Redesigning a minibinder against a snaclec subunit

Target sequence: MGPRTLCGLFLCHLIWLSCGSPVEVVEGNAPTDGPEDLSFLQAEYRQIRDSLCNKKWTPWGFYCYRYFETPRSFSDAEDECQSYSRNGHLVSVSTMENSNFLARLVQNSVYNVWIGLTTAQGCKAWRWSDGTTYNEQFTFWADEQPHLCNTSKQACVQLTQDSRFFKWKDADCGLTSGYICEVPTSSP

Starting minibinder sequence: QEEDSESSRSHFVDRFKRPAHEEAMRVMEASAGSGGDDDASREAAEAAELLRRLMRMDDDAFMAIVSQ

Co-folded model of the target and the binder:
Amino acid sequence: MGPRTLCGLFLCHLIWLSCGSPVEVVEGNAPTDGPEDLSFLQAEYRQIRDSLCNKKWTPWGFYCYRYFETPRSFSDAEDECQSYSRNGHLVSVSTMENSNFLARLVQNSVYNVWIGLTTAQGCKAWRWSDGTTYNEQFTFWADEQPHLCNTSKQACVQLTQDSRFFKWKDADCGLTSGYICEVPTSSP
Amino acid sequence: QEEDSESSRSHFVDRFKRPAHEEAMRVMEASAGSGGDDDASREAAEAAELLRRLMRMDDDAFMAIVSQ
Repeated sequence: MGPRTLCGLFLCHLIWLSCGSPVEVVEGNAPTDGPEDLSFLQAEYRQIRDSLCNKKWTPWGFYCYRYFETPRSFSDAEDECQSYSRNGHLVSVSTMENSNFLARLVQNSVYNVWIGLTTAQGCKAWRWSDGTTYNEQFTFWADEQPHLCNTSKQACVQLTQDSRFFKWKDADCGLTSGYICEVPTSSP
Repeated sequence: QEEDSESSRSHFVDRFKRPAHEEAMRVMEASAGSGGDDDASREAAEAAELLRRLMRMDDDAFMAIVSQ
């Protein structure tokens, strides 16, 4: 009979998180910010997370995200995102954690990916299509980007495949590309 | 509005907390409308309490939880 011994020692991995925690907290701190409390909340959040979004949408941070590989211009992509919900838009990016999630969401794309950042006049007055405040202190422009600064034309922004989608470049808004939609979980 | 002098990160983490607050309110409103003494009402109250705890956490802990 073949060696089909299931190693019960790997259950210690899960038990280790519950019984072997290195933080033994009786140090007179304020109520409950301990690792035990965070781990419990993570598990509870995961249980509700999967119900927050429709099928094919990925929940993150109480928003629902979906990558669409069908190439569209920026304006056609924004219109498509809005068709899914009143508050649907091309994605906005405002934190490192959100940027990292989006890069993983589209990691297999072979083309650049539209995000909701645009301007009517190159390199100036960037705005997110969802109305999120543009913050110059939290941007992820690739080297030498944005580069359409000497035009009076509208410019739109893509996650670059060259950066594994961690960095941004500006581009002509009429180019067709894949895109990411966001919808708040509170939307039907 | 006056710009924050220190932490624009906290402003942008709040972008993710606002929908959590709205979900908690929606869950509590739904449980109040259902009469308040069945299993669905109890589960809604537990979910709303979870959401309220998440929003009271510091920004880094909140982001760690919702990033998975």

The target was the snaclec alboaggregin-A subunit alpha'-like protein of Sphaerodactylus townsendi, possibly a single domain of it. The 68-residue binder met it with three helices. The first lay across target Trp60 to Tyr63 and a polar patch including Ser92, Asp130, Thr132 and Glu182. The second and third covered a largely hydrophobic helical face bearing target Leu38, Leu41, Tyr45 and Ile48. All structures and binding effects described here were computed rather than measured.

The first variant was Phe12Leu+Glu22Asp, both in the binder's first helix. Phe12 had rested against target Ser94, Thr132, Thr133 and Asn135, while Glu22 only grazed target Ser186. As far as binding the target goes, the pair was predicted to be strongly detrimental, and no reliable complex emerged. Leucine may have been too small to replace the broad aromatic ring, although the shortened acid could also have contributed.

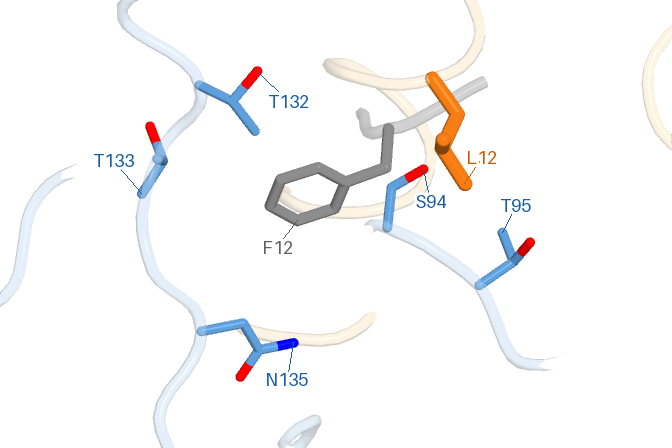
Phe12Leu near target Ser94, Thr132, Thr133 and Asn135, with the old side chain gray, the new one orange and target residues blue. These views use one predicted model apiece and draw its polar contacts as dashes; the discussion ignores those that don't recur across predictions.

In Phe16Gln+Val66Ile, first-helix Phe16 had contacted target Trp60, Gly61, Tyr63 and Asn98, and third-helix Val66 had contacted target Tyr45, Gly61 and Phe62. The prediction was a worse binder, with no dependable placement on the target. A polar amide probably suited these aromatic surroundings poorly, though the larger isoleucine might also have crowded its site.

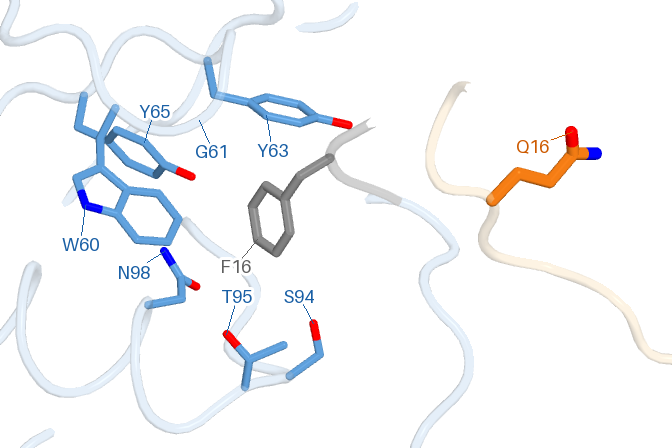
Phe16Gln, overlaid on the earlier pose, beside target Trp60, Gly61, Tyr63 and Asn98.

Leu50His+Leu51Tyr altered neighbors in the second helix. Leu50 had touched target Glu44 and Ile48, and Leu51 had touched target Phe62. When this variant was modelled, the verdict was strongly detrimental, and its binding mode was uncertain. Both mutations put rings with polar groups in place of leucines, plausibly burying those groups without hydrogen-bonding partners.

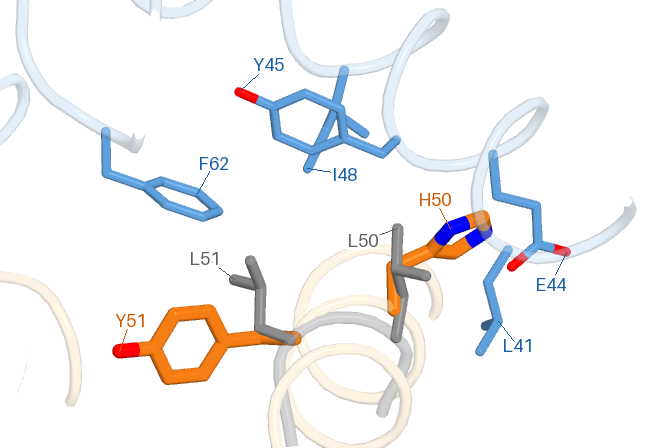
Leu50His and Leu51Tyr, overlaid on the earlier pose, near target Glu44, Ile48 and Phe62.

Next came Arg26Ile+Ser67Val. Arg26, in the first helix, had lain against target Ser186, and Ser67, in the binder's tail, against target Trp60. Relative to the best design so far, the pair was predicted to disfavor complex formation. No trustworthy structure was available to explain this, but both mutations removed side chains able to form hydrogen bonds.

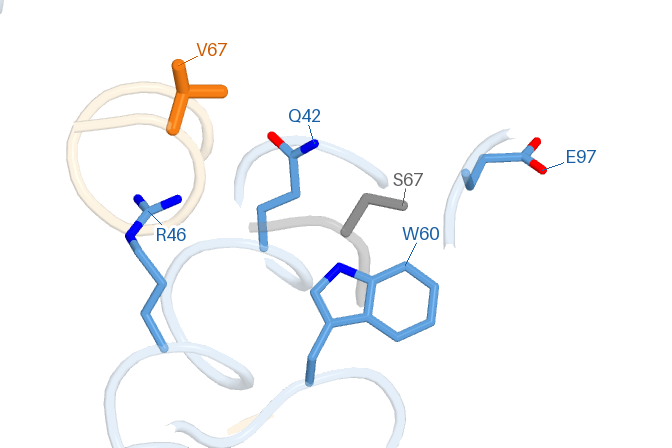
Ser67Val, overlaid on the earlier pose, near target Trp60 and Glu97.

Arg15Trp+Glu22Leu changed the first helix again. Arg15 had leaned on target Tyr63, hydrogen-bonded to Ser92 and Thr132, and formed salt bridges with Asp130 and Glu182; binder Glu22 lay at the margin, by target Ser186. Predicted binding was worse than that of the best design so far, and the complex was poorly defined. Tryptophan could not pair with the target's carboxylates, making the lost positive charge a likely cause.

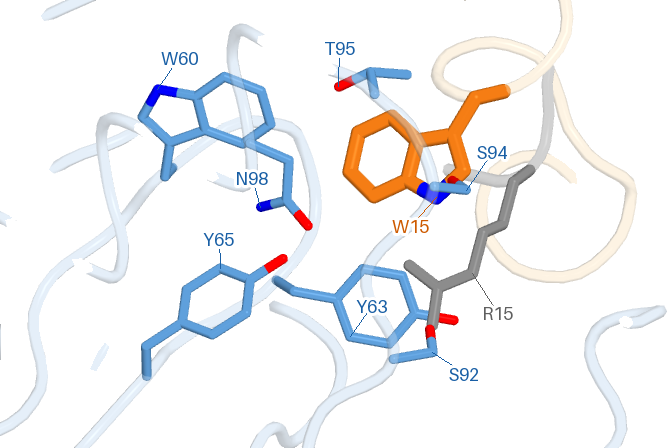
Arg15Trp among target Trp60, Tyr63, Tyr65 and Ser92.

In Arg9Val+Ala61Leu, first-helix Arg9 had formed a salt bridge with target Glu97, and third-helix Ala61 had just reached target Leu38. The variant was expected to bind less avidly than the best design so far and found no convincing orientation. Either the missing charge pair or the added bulk at position 61 could have been responsible.

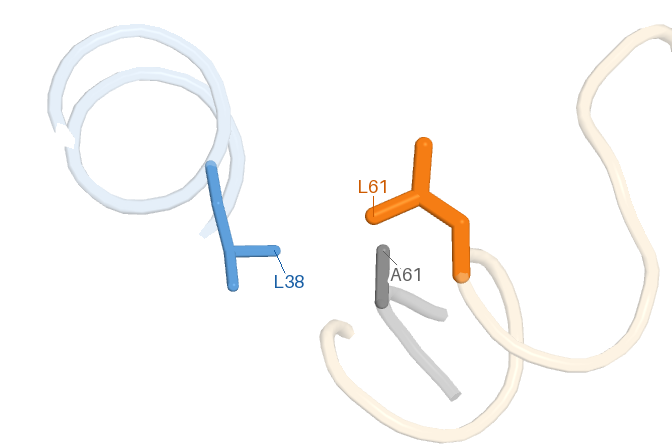
Ala61Leu beside target Leu38.

Arg26Ser+Arg53His replaced the arginine next to target Ser186 and a second-helix arginine that skimmed target Phe40 and Leu41. For binding, the combination was computed to be strongly detrimental, again without a reliable complex. Such light contacts did not readily explain the loss. Both variants lacking Arg26 had fared poorly, suggesting that its reach or charge mattered, but neither isolated it.

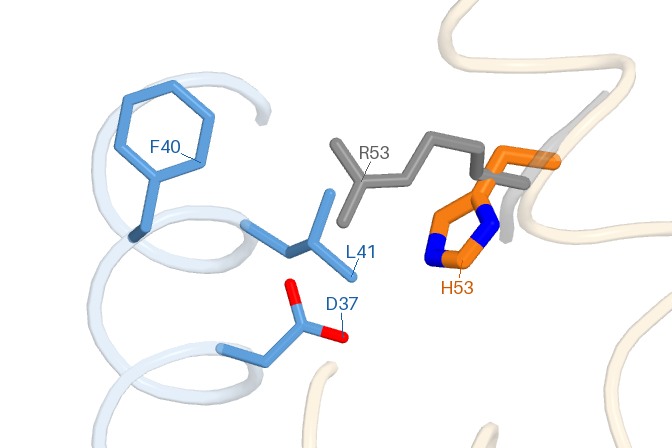
Arg53His, overlaid on the earlier pose, near target Asp37, Phe40 and Leu41.

Phe16Trp+Leu50Phe enlarged the binder residue beside target Trp60, Gly61, Tyr63 and Asn98 and the one beside target Glu44 and Ile48. The prediction was essentially no change in binding, so the starting design was retained. Trp16 exchanged target Asn98 for Phe62, while Phe50 additionally reached target Leu41 and Tyr45. However, binder Phe12 moved from target Thr132 and Asn135 toward Thr95, and binder Val66 lost target Phe62. Both sites apparently accepted larger hydrophobic groups, with gains perhaps offset by losses.

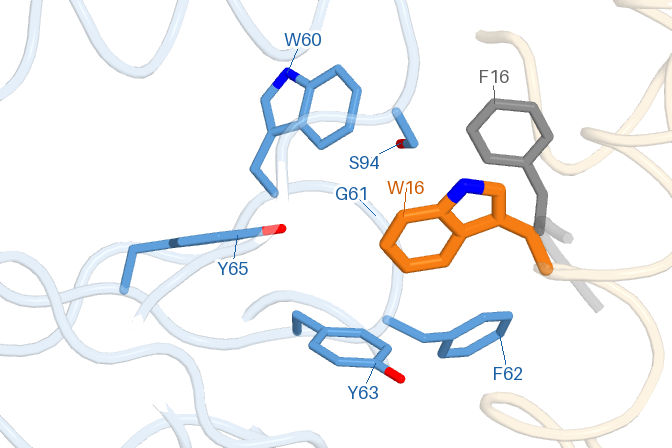
Phe16Trp, with the old binder overlaid on the new pose, beside target Trp60, Gly61, Phe62 and Tyr63.

In Glu46Ala+Ser67Thr, second-helix Glu46 had made no persistent contact with the target, whereas Ser67 had adjoined target Trp60. The computed verdict was inconsequential, and neither mutation was kept. Ala46 also lacked steady contacts. Thr67 stayed against Trp60 and hydrogen-bonded to it through the binder's backbone, and neighboring Val66 gained backbone hydrogen bonds to target Tyr45 and Gly61, while binder Phe12 lost target Thr132. Extra hydrogen bonds need not help, since polar groups give up water to form them.

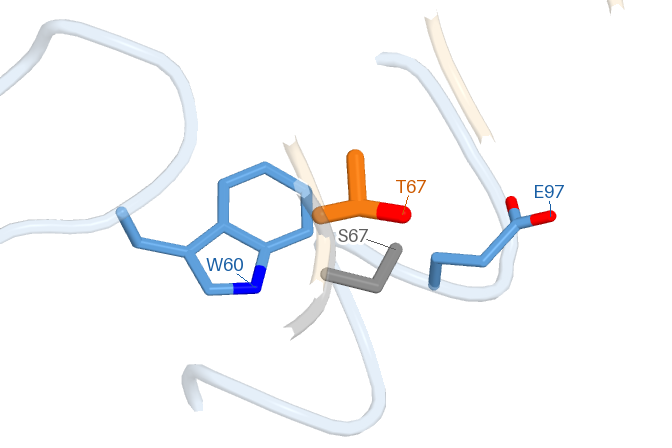
Ser67Thr near target Trp60 and Glu97.

Pro19Ala+Ala61Trp replaced a first-helix proline that sat against target Phe62 and Tyr63, together with the alanine at the edge of target Leu38. Relative to the best design so far, the pair was predicted to strongly disfavor complex formation, and no credible arrangement was found. As with leucine earlier, a large side chain at position 61 may not have fitted, although the proline's share could not be separated here.

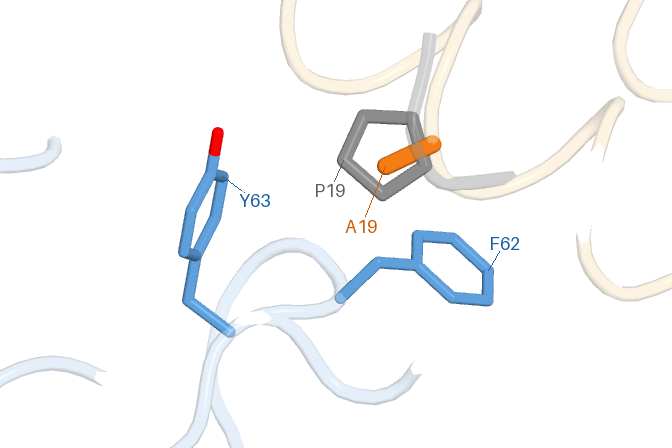
Pro19Ala, overlaid on the earlier pose, beside target Phe62 and Tyr63.

Ser7Glu+Arg15Lys lay within the first helix. Ser7 had no lasting target contact, while Arg15 engaged target Tyr63, Ser92, Thr132, Asp130 and Glu182. Predicted binding was far better than that of the starting design, and this variant became the best design so far. Lys15 kept the salt bridges and the hydrogen bond to Ser92. It gave up the bond to Thr132 but added one to the Ser92 backbone and another from its own backbone to Tyr63. Elsewhere, binder Glu23 reached target Phe62 and binder Gln68 bonded to target Arg46, while binder Phe16 and Val66 lost target Asn98 and Gly61, respectively. The compact ammonium group may have fitted this acidic pocket better than guanidinium. Glu7 made no steady contact, but could have helped indirectly.

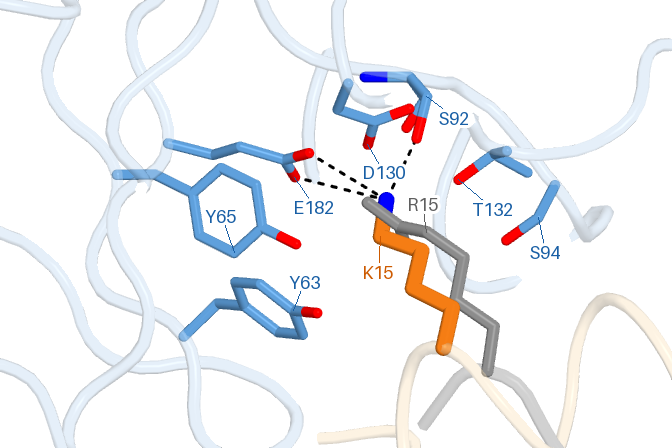
Arg15Lys among target Tyr63, Ser92, Asp130, Thr132 and Glu182.

His11Leu+Ile65Leu was built on that new design. First-helix His11 had touched target Thr133, and third-helix Ile65 had nestled among target Leu38, Leu41, Gln42 and Tyr45. The variant was expected to bind much less avidly than the best design so far. The binder shifted on the target, Leu11 lost its hold on Thr133, and Leu65 no longer reached Leu38. Isoleucine and leucine branch at different carbons, so shape may have mattered at position 65, as may the loss of a polar ring at position 11.

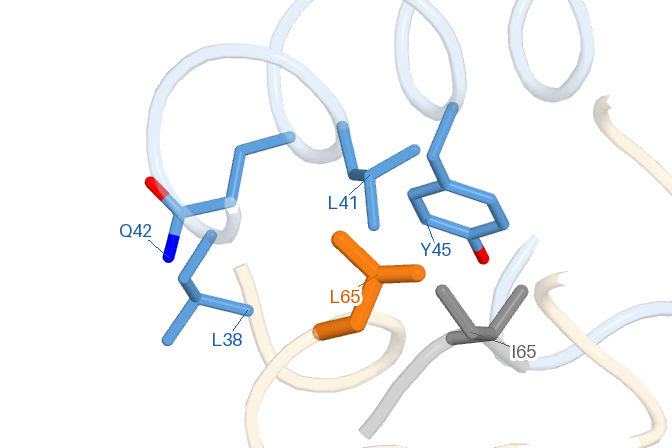
Ile65Leu among target Leu38, Leu41, Gln42 and Tyr45.

In Val27Phe+Ala47Lys, first-helix Val27 had made no regular contact with the target, and second-helix Ala47 had touched target Ile48. As far as binding goes, the pair was predicted to be beneficial, and it was carried forward in the best design so far. Phe27 now reached Ile48, and Lys47 also lay against it. Binder Glu23 gained hydrogen bonds to target Thr185 and the Ser186 backbone. The aromatic ring and the lysine's hydrocarbon stem probably covered Ile48 more fully, though their contributions were not separated.

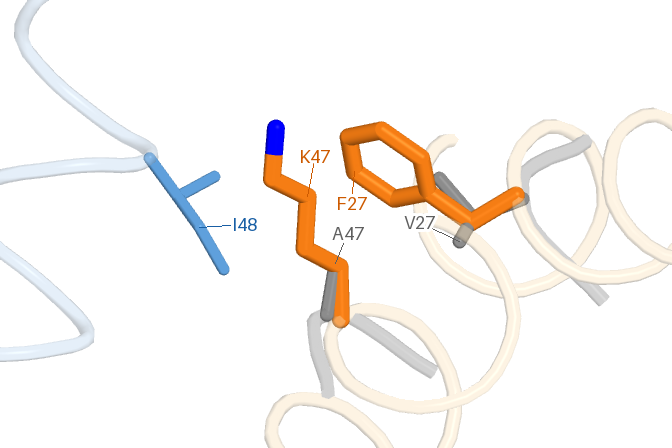
Val27Phe and Ala47Lys beside target Ile48.

Phe16Glu+Met63His followed. Phe16 now contacted target Trp60, Gly61, Tyr63 and Ser94, while third-helix Met63 only brushed target Thr95. The prediction was a much worse binder, with no well-defined complex. Burying a carboxylate among aromatic residues was probably costly, consistent with the earlier results for glutamine and tryptophan at position 16.

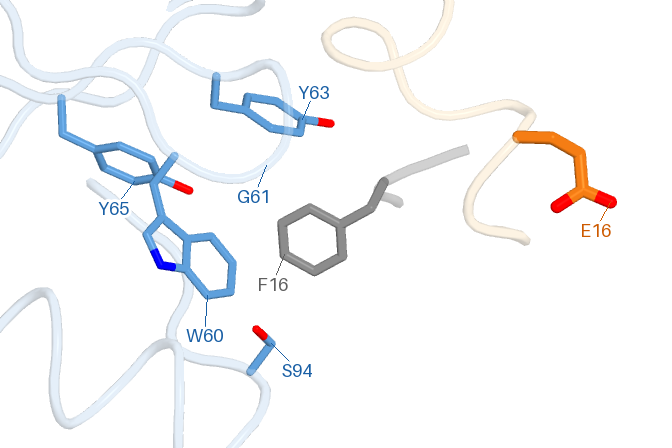
Phe16Glu, overlaid on the earlier pose, beside target Trp60, Gly61, Tyr63 and Ser94.

In Leu54Val+Ser67Thr, second-helix Leu54 had covered target Leu41 and Tyr45, and Ser67 had touched target Trp60 and Glu97. The modelled verdict was strongly detrimental. Val54 reached only Leu41. Thr67 again made a backbone hydrogen bond to Trp60 but lost Glu97, and binder Phe12, Glu23 and Arg53 lost packing against target Phe138, Thr185 and Leu41, respectively. Because Ser67Thr had been tolerated in an earlier pair, the shorter valine, which is also less suited to a helix, was the likelier cause.

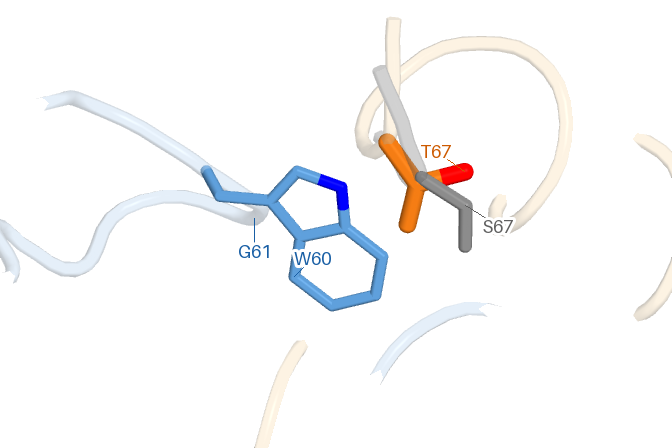
Ser67Thr, with the old binder overlaid on the new pose, near target Trp60 and Gly61.

Pro19Ala+Leu50Val trimmed the proline against target Phe62 and Tyr63 and the leucine against target Leu41, Glu44 and Ile48. Relative to the best design so far, it was predicted to leave complex formation about the same, and it was not adopted. Ala19 lost Phe62 and Val50 lost Leu41. Binder Lys15 gave up its backbone-mediated hydrogen bonds, while binder Phe12 and Phe16 regained target Asn135 and Asn98. The tolerance of Ala19 here pointed to Ala61Trp as the likelier problem in the earlier pairing.

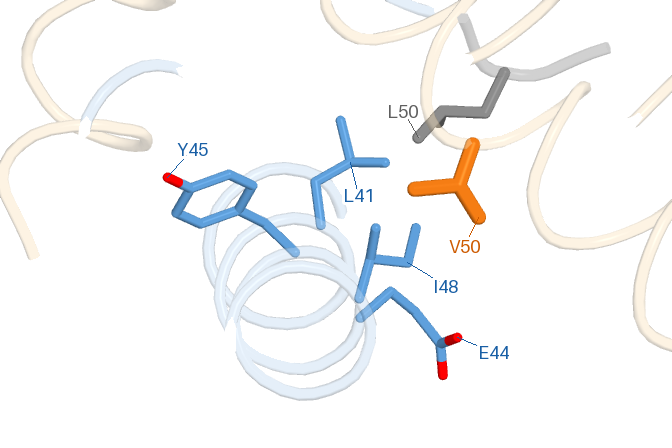
Leu50Val near target Leu41, Glu44, Tyr45 and Ile48.

The best design overall carried Ser7Glu+Arg15Lys+Val27Phe+Ala47Lys. It was predicted to bind far better than the starting design, with a confidently modelled interface.

Final sequence: QEEDSEESRSHFVDKFKRPAHEEAMRFMEASAGSGGDDDASREAAEKAELLRRLMRMDDDAFMAIVSQ

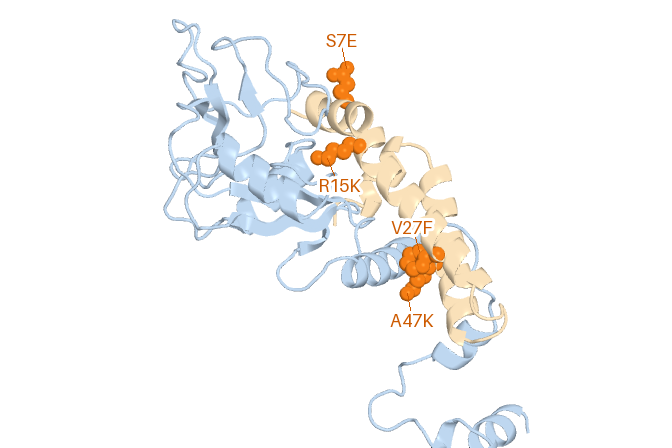
The final complex, with the target pale blue, the binder pale orange and the mutated side chains as orange spheres.

Although mutations were always tested in pairs, the predictions favored a consistent pattern. The acidic pocket at target Asp130 and Glu182 called for a positive charge at binder position 15, with lysine in the best design. Beside it, they favored aromatic residues at binder position 16, against target Trp60 and Tyr63, and at position 12, against target Ser94 and Thr132. The target's helical face suited binder Leu54 and Ile65, with Phe27 and Lys47 covering target Ile48 and binder Leu51 and Val66 meeting target Phe62. Binder Glu23 and Arg26 supplied hydrogen bonds to the target's tail around Ser186. Binder position 50 accepted hydrophobic residues of several sizes, and position 19 accepted alanine. The predictions argued against polar or acidic residues at binder position 16, polar rings at 50 and 51 together, bulk at 61, shortening Leu54, reshaping Ile65, and removing the positive charge at 15 or 26.